The target was a dinitrogenase iron-molybdenum cofactor biosynthesis domain-containing protein from Campylobacterota.

Target sequence: MIIVFPTTKDEGLGAKRGAHFGKANYYTVITVEDSVVKDVAIHKNPGHVTGACSDAVNNIQSLGADVLIVGGIGGEPLKKFLAIGIDVYFDDKNEILEDSLRAFLAGNVAKINPNHTCSHK

Starting nanobody, numbered sequentially along the chain: EVQLVESGGGVVQPGGSLRLSCAASGFSISIVYMYWYRQAAGIERELIASISRSGRTDYVDSVKGRFTISRDNSENTMYLQMNSLRAEDTGLYYCAATYSVFPNPNDESDMDYWGQGTLVTVSS

Predicted starting complex, target first:
């Protein structure tokens, strides 16, 4: 499983998430298999410089992401991620990546739905 | 080849200080949890300190306030600063590392790597 976090600094699993998915300086890419960290890679966000929103979704897709974990995302990019098979999760409780990764793998991080409706819809 | 190599052990008087090093090669310590264990003669090896990938530390009560675990990812090395040493601190000191996201340091089979140990002797 490949999990992507937007981050402001190149600090690996000790980094804090960026406030906005498309404005983060970096994407921190974690490869996890059977609850074991296999790899940690940090890529500069080229869309941060250009400001093109569709480029941000394509950039994350090109990293091979299965999951994106964010502290905030707009409805338009969220729909684009879901359309290409990238699941998006919201974590406003665990700012440090290692804590967010543990919470996600424990099932304590909620998946975002683009319609923002509860299960009763 | 993956190795953890401890150093800095020696003979010291009660109340003295030592700094242990655990140098890693063949992998980056930035992606593992790391631990210090110690083993006194005739006793099972015991966990004494831990440090997470993000630098969060924890200690057993017997060393809390006297020992400090730290890591330097740029030197690929973990440290144990031992102050106010006592005779009961005598033993072999091992470093260990795991890639696990949910480590269980009380189960030694959970560790991916072990060092060979460095001897600390506290004697009057």
């Amino acid at each position: 499983m490949i999990i992507v976090f937007p981050t402001t600094k190149d600090e690996g699993l000790g980094a804090k998430r960026g406030a906005h998915f498309g404005k983060a300086n970096y994407y921190t890419v974690i490869t996890v298999e059977d609850s074991v960290v296999k790899d940690v890679a940090i890529h500069k966000n080229p869309g941060h410089v250009t400001g093109a929103c569709s480029d941000a979704v394509n950039n994350i897709q090109s990293l091979g992401a299965d999951v994106l974990i964010v502290g905030g995302i707009g409805g338009e990019p969220l729909k684009k991620f879901l359309a290409i098979g990238i699941d998006v999760y919201f974590d406003d409780k665990n700012e440090i990546l290692e804590d967010s990764l543990r919470a996600f793998l424990a099932g304590n991080v909620a998946k975002i739905n683009p319609n923002h409706t509860c299960s009763h819809k | 080849e993956v190795q953890l190599v401890e150093s800095g052990g020696g003979v010291v008087q009660p109340g003295g200080s030592l700094r242990l090093s655990c140098a890693a090669s063949g992998f980056s310590i930035s992606i593992v949890y790391m631990y210090w264990y110690r083993q006194a003669a005739g006793i099972e090896r015991e966990l004494i300190a831990s440090i997470s990938r993000s630098g969060r530390t924890d200690y057993v009560d017997s060393v809390k306030g006297r020992f400090t675990i730290s890591r330097d990812n740029s030197e690929n090395t973990m440290y144990l600063q031992m102050n106010s040493l006592r005779a009961e601190d005598t033993g072999l000191y091992y470093c260990a590392a795991t890639y696990s996201v949910f480590p269980n340091p009380n189960d030694e089979s959970d560790m991916d790597y072990w060092g060979q140990g460095t001897l600390v002797t506290v004697s009057s």

All structures and binding effects here were computed, and would need experiments to confirm them.

## Mutant 1

The binder was altered with threonine in place of Ser52 and alanine in place of Ser54, and its predicted grip stayed about the same. Both CDR2 serines had hydrogen-bonded to the target's Glu98. Those side-chain bonds went, but the backbone bond from position 54 survived and perhaps sufficed. The starting design remained the parent sequence, our best so far.

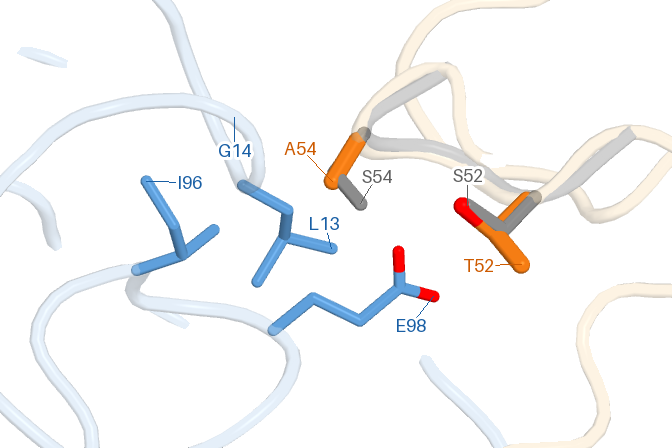
Thr52 and Ala54 near target Glu98, with old side chains gray, new ones orange and target residues blue. Dashes in these pictures mark polar contacts in a single prediction; the text counts only contacts that most of the models share.

## Mutant 2

As for serine in place of Arg56, this binder was predicted to hold more loosely. The CDR2 arginine had formed a salt bridge with target Asp99, which a short, neutral serine could not replace. No reliable pose emerged, and the mutation was dropped.

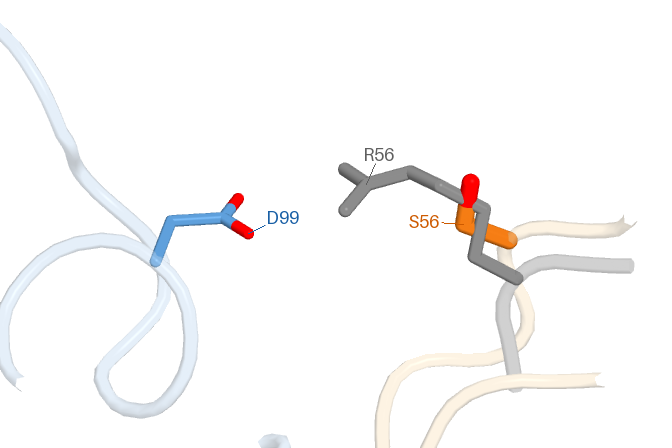
Serine in place of Arg56, with target Asp99.

## Mutant 3

Once it had valine in place of Ile31 and tryptophan in place of Ser54, the nanobody became a far weaker predicted binder. Ile31, in CDR1, had rested against target Val40. Tryptophan may have been too bulky beside target Glu98, but the mutant could not be placed reliably, and neither mutation was isolated or kept.

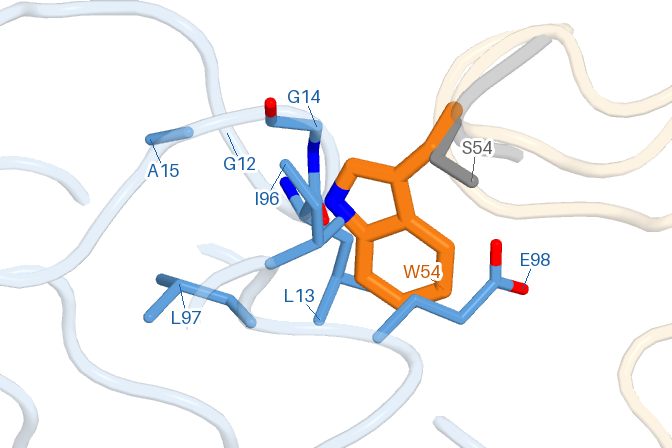
Tryptophan in place of Ser54, overlaid on the earlier pose, near target Leu13, Gly14, Ile96 and Glu98.

## Mutant 4

The variant with histidine in place of Tyr33 was expected to associate about as readily as the parent sequence, which stayed unchanged. This CDR1 tyrosine had hydrogen-bonded to target Glu98 and Arg102. Histidine only grazed the glutamate, suggesting those bonds were dispensable.

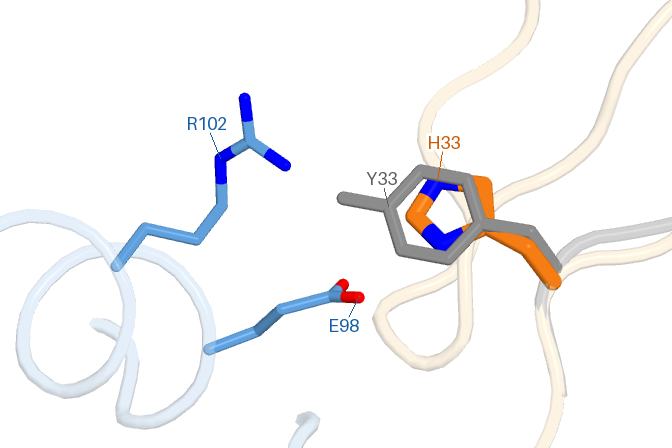
Histidine in place of Tyr33, with target Glu98 and Arg102.

## Mutant 5

Introducing tyrosine in place of Arg53 and arginine in place of Tyr99 raised predicted binding greatly. Position 53 gave up its salt bridge and backbone bond to target Glu98, but the ring lay against target Leu13, Glu98 and now Val37, a partly greasy patch that plausibly suited it.

In CDR3, Arg99 kept the backbone pairing with target Val37 and added contact with target Val36, despite the like charge of target Lys38 nearby. The binder's Ile31 also reached target Val37. The mutations shared the credit, and both entered the parent sequence.

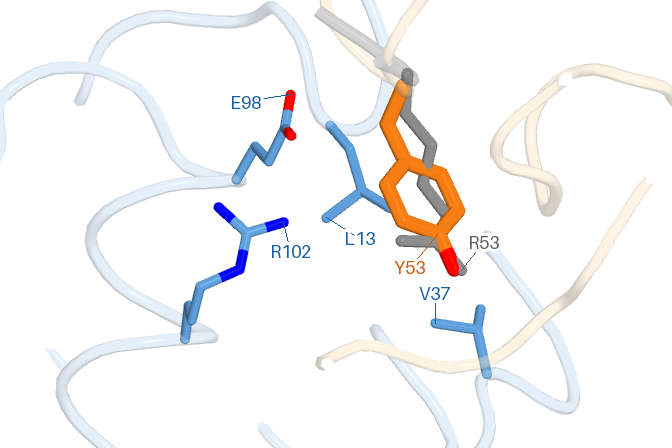
Tyrosine in place of Arg53, with target Leu13, Val37 and Glu98.

## Mutant 6

The binder was given leucine in place of Ile31 and serine in place of Tyr33, and its modelled grip loosened. Leucine retained target Asp39 and Val40 but lost Val37. The binder's Tyr33 had by now only brushed the target, and serine made no lasting contact. Lost packing may explain the decline, and neither mutation was kept.

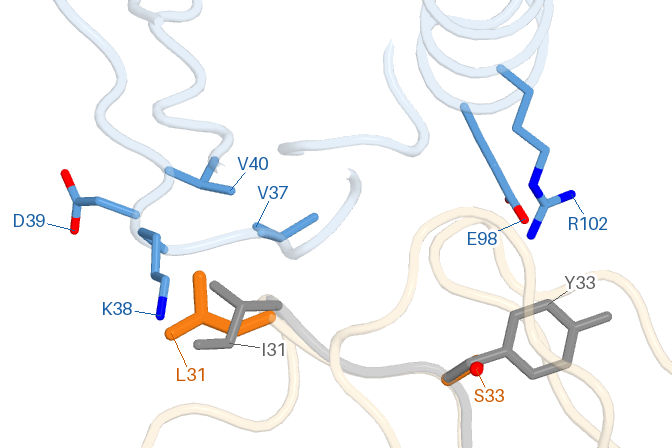
Leu31 and Ser33, with target Val37, Asp39, Val40 and Glu98.

## Mutant 7

With arginine in place of Ser54 and threonine in place of Val101, predicted binding was far looser, and the pair was discarded. The binder's Val101, in CDR3, had nestled against target Ser35, Leu101, Arg102 and Leu105, where a hydroxyl might be unwelcome. Without a trustworthy pose, its part could not be separated from that of losing the serine beside target Glu98.

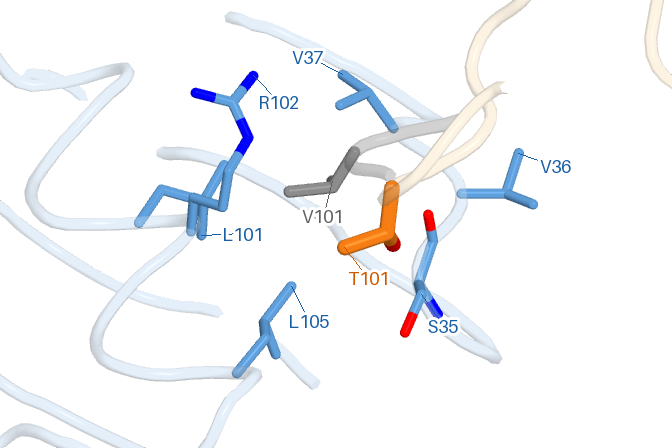
Threonine in place of Val101, with target Ser35, Leu101, Arg102 and Leu105.

## Mutant 8

Once phenylalanine stood in place of Tyr53, the nanobody became a tighter predicted binder and the new parent sequence. The ring met the same target residues, Leu13, Val37 and Glu98, so the contacts did not explain the gain. Perhaps the hydroxyl had been costly to bury.

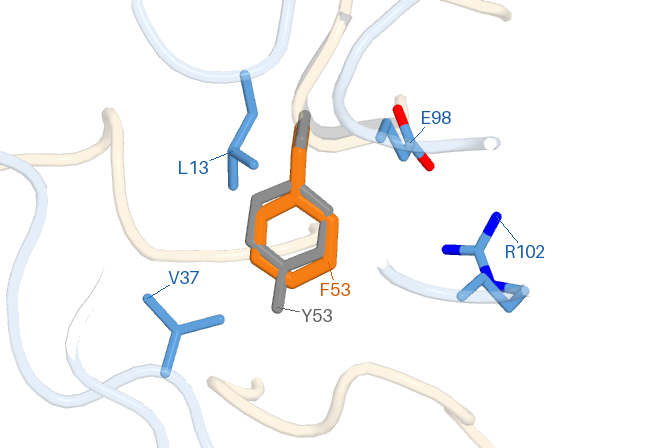
Phenylalanine in place of Tyr53, with target Leu13, Val37 and Glu98.

## Mutant 9

The variant with arginine in place of Ser54 was computed to associate far less readily, and was set aside. Serine had fitted closely against target Glu98, whereas arginine gave no dependable pose despite its complementary charge. Size was the likely problem, and this mutation alone could have accounted for mutant 7.

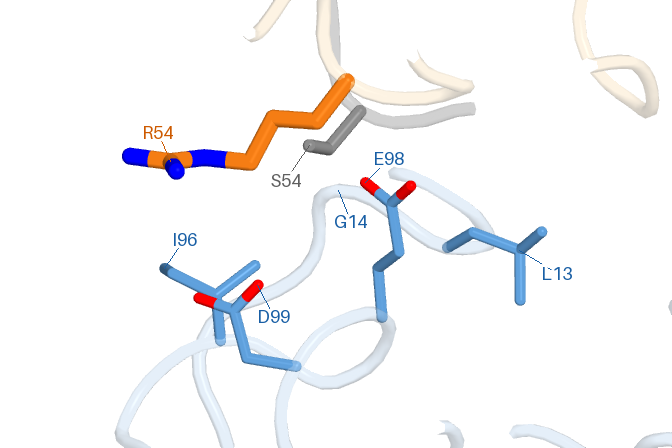
Arginine in place of Ser54, with target Gly14, Ile96, Glu98 and Asp99.

## Mutant 10

Introducing asparagine in place of Phe53 lowered predicted binding sharply. Asparagine still touched target Leu13 and gained a backbone bond to target Glu98, but lost the packing against that glutamate and target Val37. A small polar group apparently could not substitute for the ring, which stayed.

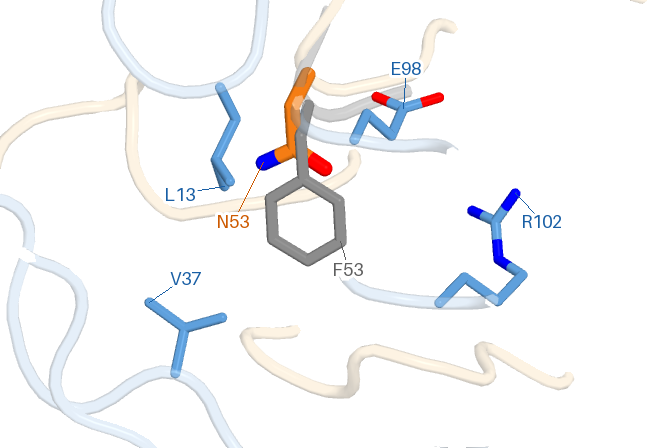
Asparagine in place of Phe53, with target Leu13, Val37 and Glu98.

## Mutant 11

The binder was altered with isoleucine in place of Tyr33 and arginine in place of Ser100, and its predicted grip tightened. Both joined the parent sequence, although the contacts offered no clear reason. Ile33 only skimmed target Arg102, and Arg100, in CDR3, hardly reached target Ser35 and Val36. The binder's Val101 and Phe102 even lost contact with target Leu101 and Ala106, respectively.

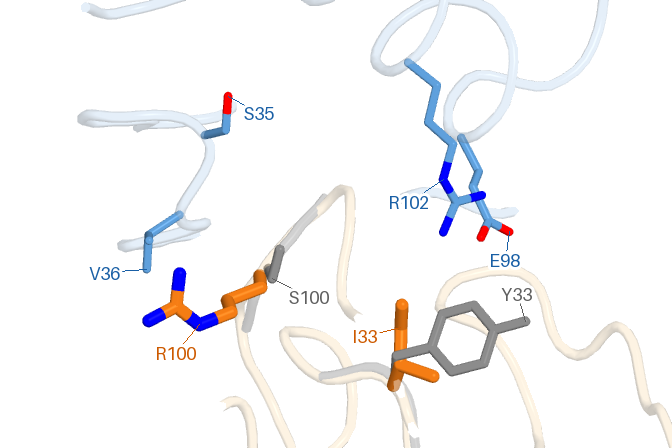
Ile33 and Arg100, with target Ser35, Val36, Glu98 and Arg102.

## Mutant 12

As for glutamine in place of Arg99 and leucine in place of Met111, predicted binding roughly matched the parent sequence, which was retained. Glutamine preserved the packing on target Val36 and the backbone pairing with target Val37, adding another hydrogen bond there. A positive charge thus seemed unnecessary. Neither residue at CDR3 position 111 engaged the target steadily.

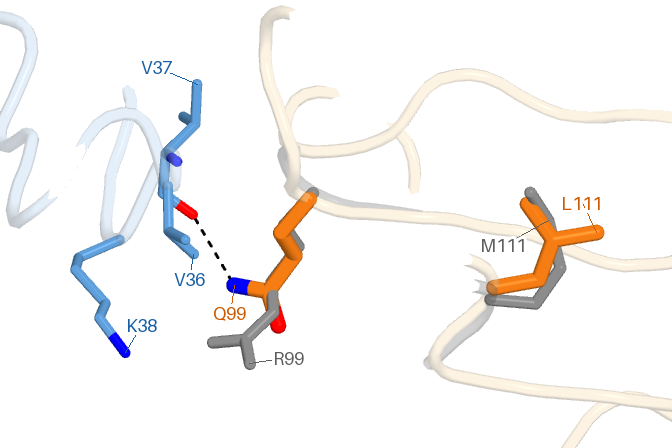
Gln99 and Leu111, with target Val36, Val37 and Lys38.

## Mutant 13

Once it carried isoleucine in place of Phe53 and phenylalanine in place of Arg99, the nanobody became a far weaker predicted binder. Binder positions 53 and 31 both lost target Val37, while position 99 lost target Val36. Greasiness alone seemed insufficient, and neither mutation went forward.

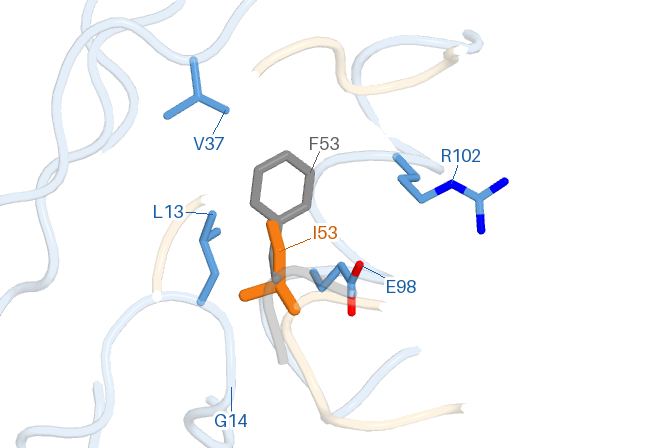
Isoleucine in place of Phe53, with target Leu13, Val37 and Glu98.

## Mutant 14

The variant with lysine in place of Arg56 and leucine in place of Phe102 was expected to associate far less readily, and was dropped. Lysine kept the salt bridge to target Asp99. Leucine, in CDR3, stayed against target Arg102 and Leu105 but traded Ser35 for Ala106. These modest shifts did not readily explain so large a loss.

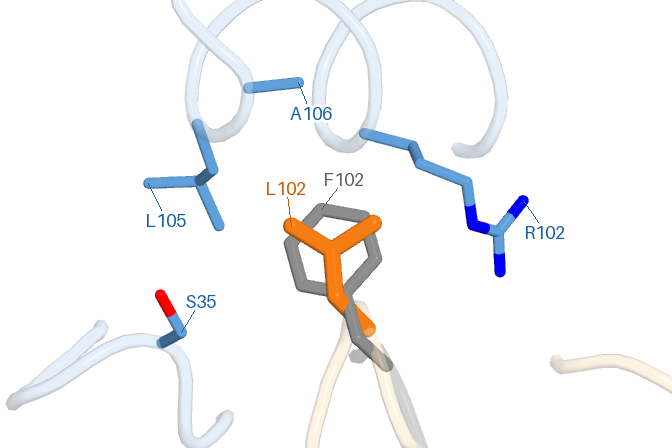
Leucine in place of Phe102, with target Ser35, Arg102, Leu105 and Ala106.

## Mutant 15

Introducing histidine in place of Ser54 and glutamine in place of Phe102 lowered predicted binding greatly, so neither was kept. Histidine maintained the hydrogen bonds to target Glu98 and reached target Gly14 and Ile96. Glutamine, however, lost the ring's packing on target Ser35, Arg102 and Leu105, and the binder's Arg56 came near that target arginine. The missing ring was a plausible cause, though not an isolated one.

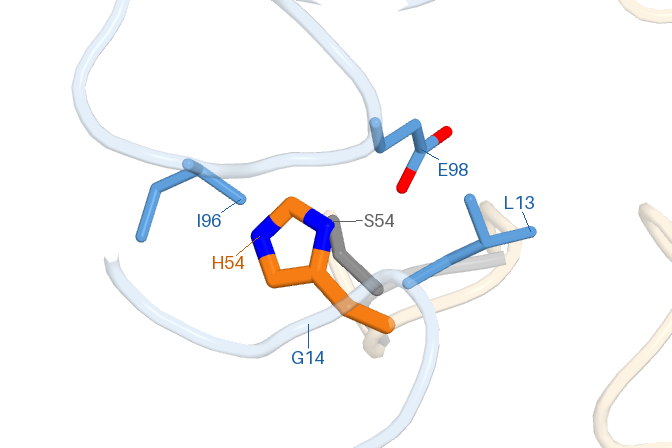
Histidine in place of Ser54, with target Gly14, Ile96 and Glu98.

## Mutant 16

The binder received tryptophan in place of Arg99, and its modelled grip loosened greatly. Tryptophan kept the backbone pairing with target Val37 and leaned on that residue, but lost target Val36. The binder's Ile31 also lost target Val37, suggesting that the bulky ring disturbed the fit along this strand. The arginine stayed.

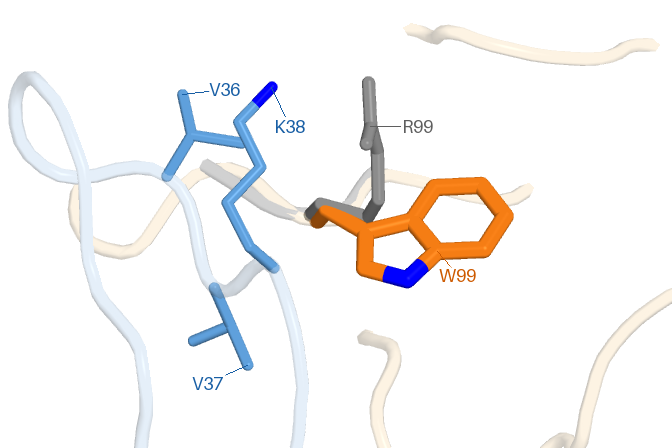
Tryptophan in place of Arg99, with target Val36, Val37 and Lys38.

## What the predictions favored

The best design was mutant 11, carrying Ile33, Phe53, Arg99 and Arg100, and it was predicted to bind far better than the start.

Its sequence: EVQLVESGGGVVQPGGSLRLSCAASGFSISIVIMYWYRQAAGIERELIASISFSGRTDYVDSVKGRFTISRDNSENTMYLQMNSLRAEDTGLYYCAATRRVFPNPNDESDMDYWGQGTLVTVSS

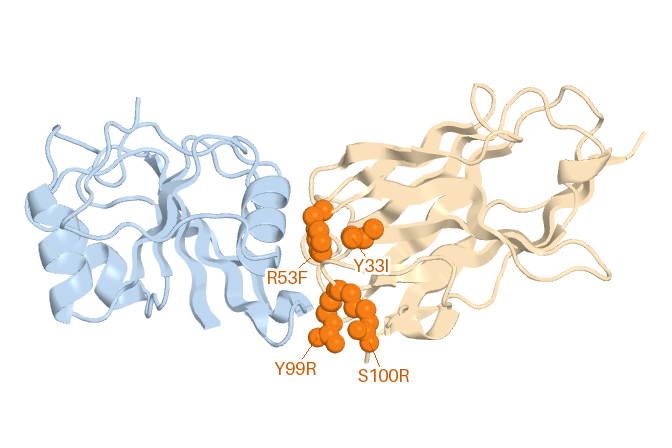
The final complex, with the target pale blue, the binder pale orange and side chains changed from the start as orange spheres.

So what did this target want? In the binder's CDR2, the predictions favored phenylalanine at 53 against target Leu13 and Val37, small residues at 52 and 54 beside target Glu98, and arginine at 56 facing target Asp99. In CDR1, isoleucine at 31 covered target Val37, Asp39 and Val40.

In CDR3, they favored a long, flexible residue at 99, arginine or glutamine, lying on target Val36 while its backbone paired with target Val37. The binder's Val101 and Phe102 supplied nonpolar packing against the target helix bearing Arg102 and Leu105. Its Ile33 and Arg100 helped as a pair, with little direct contact.

The predictions argued against bulk at binder position 54, giving up the ring at 53, removing the charge at 56 and large aromatics at 99. They also disfavored replacing Phe102, although that evidence came only from paired mutations.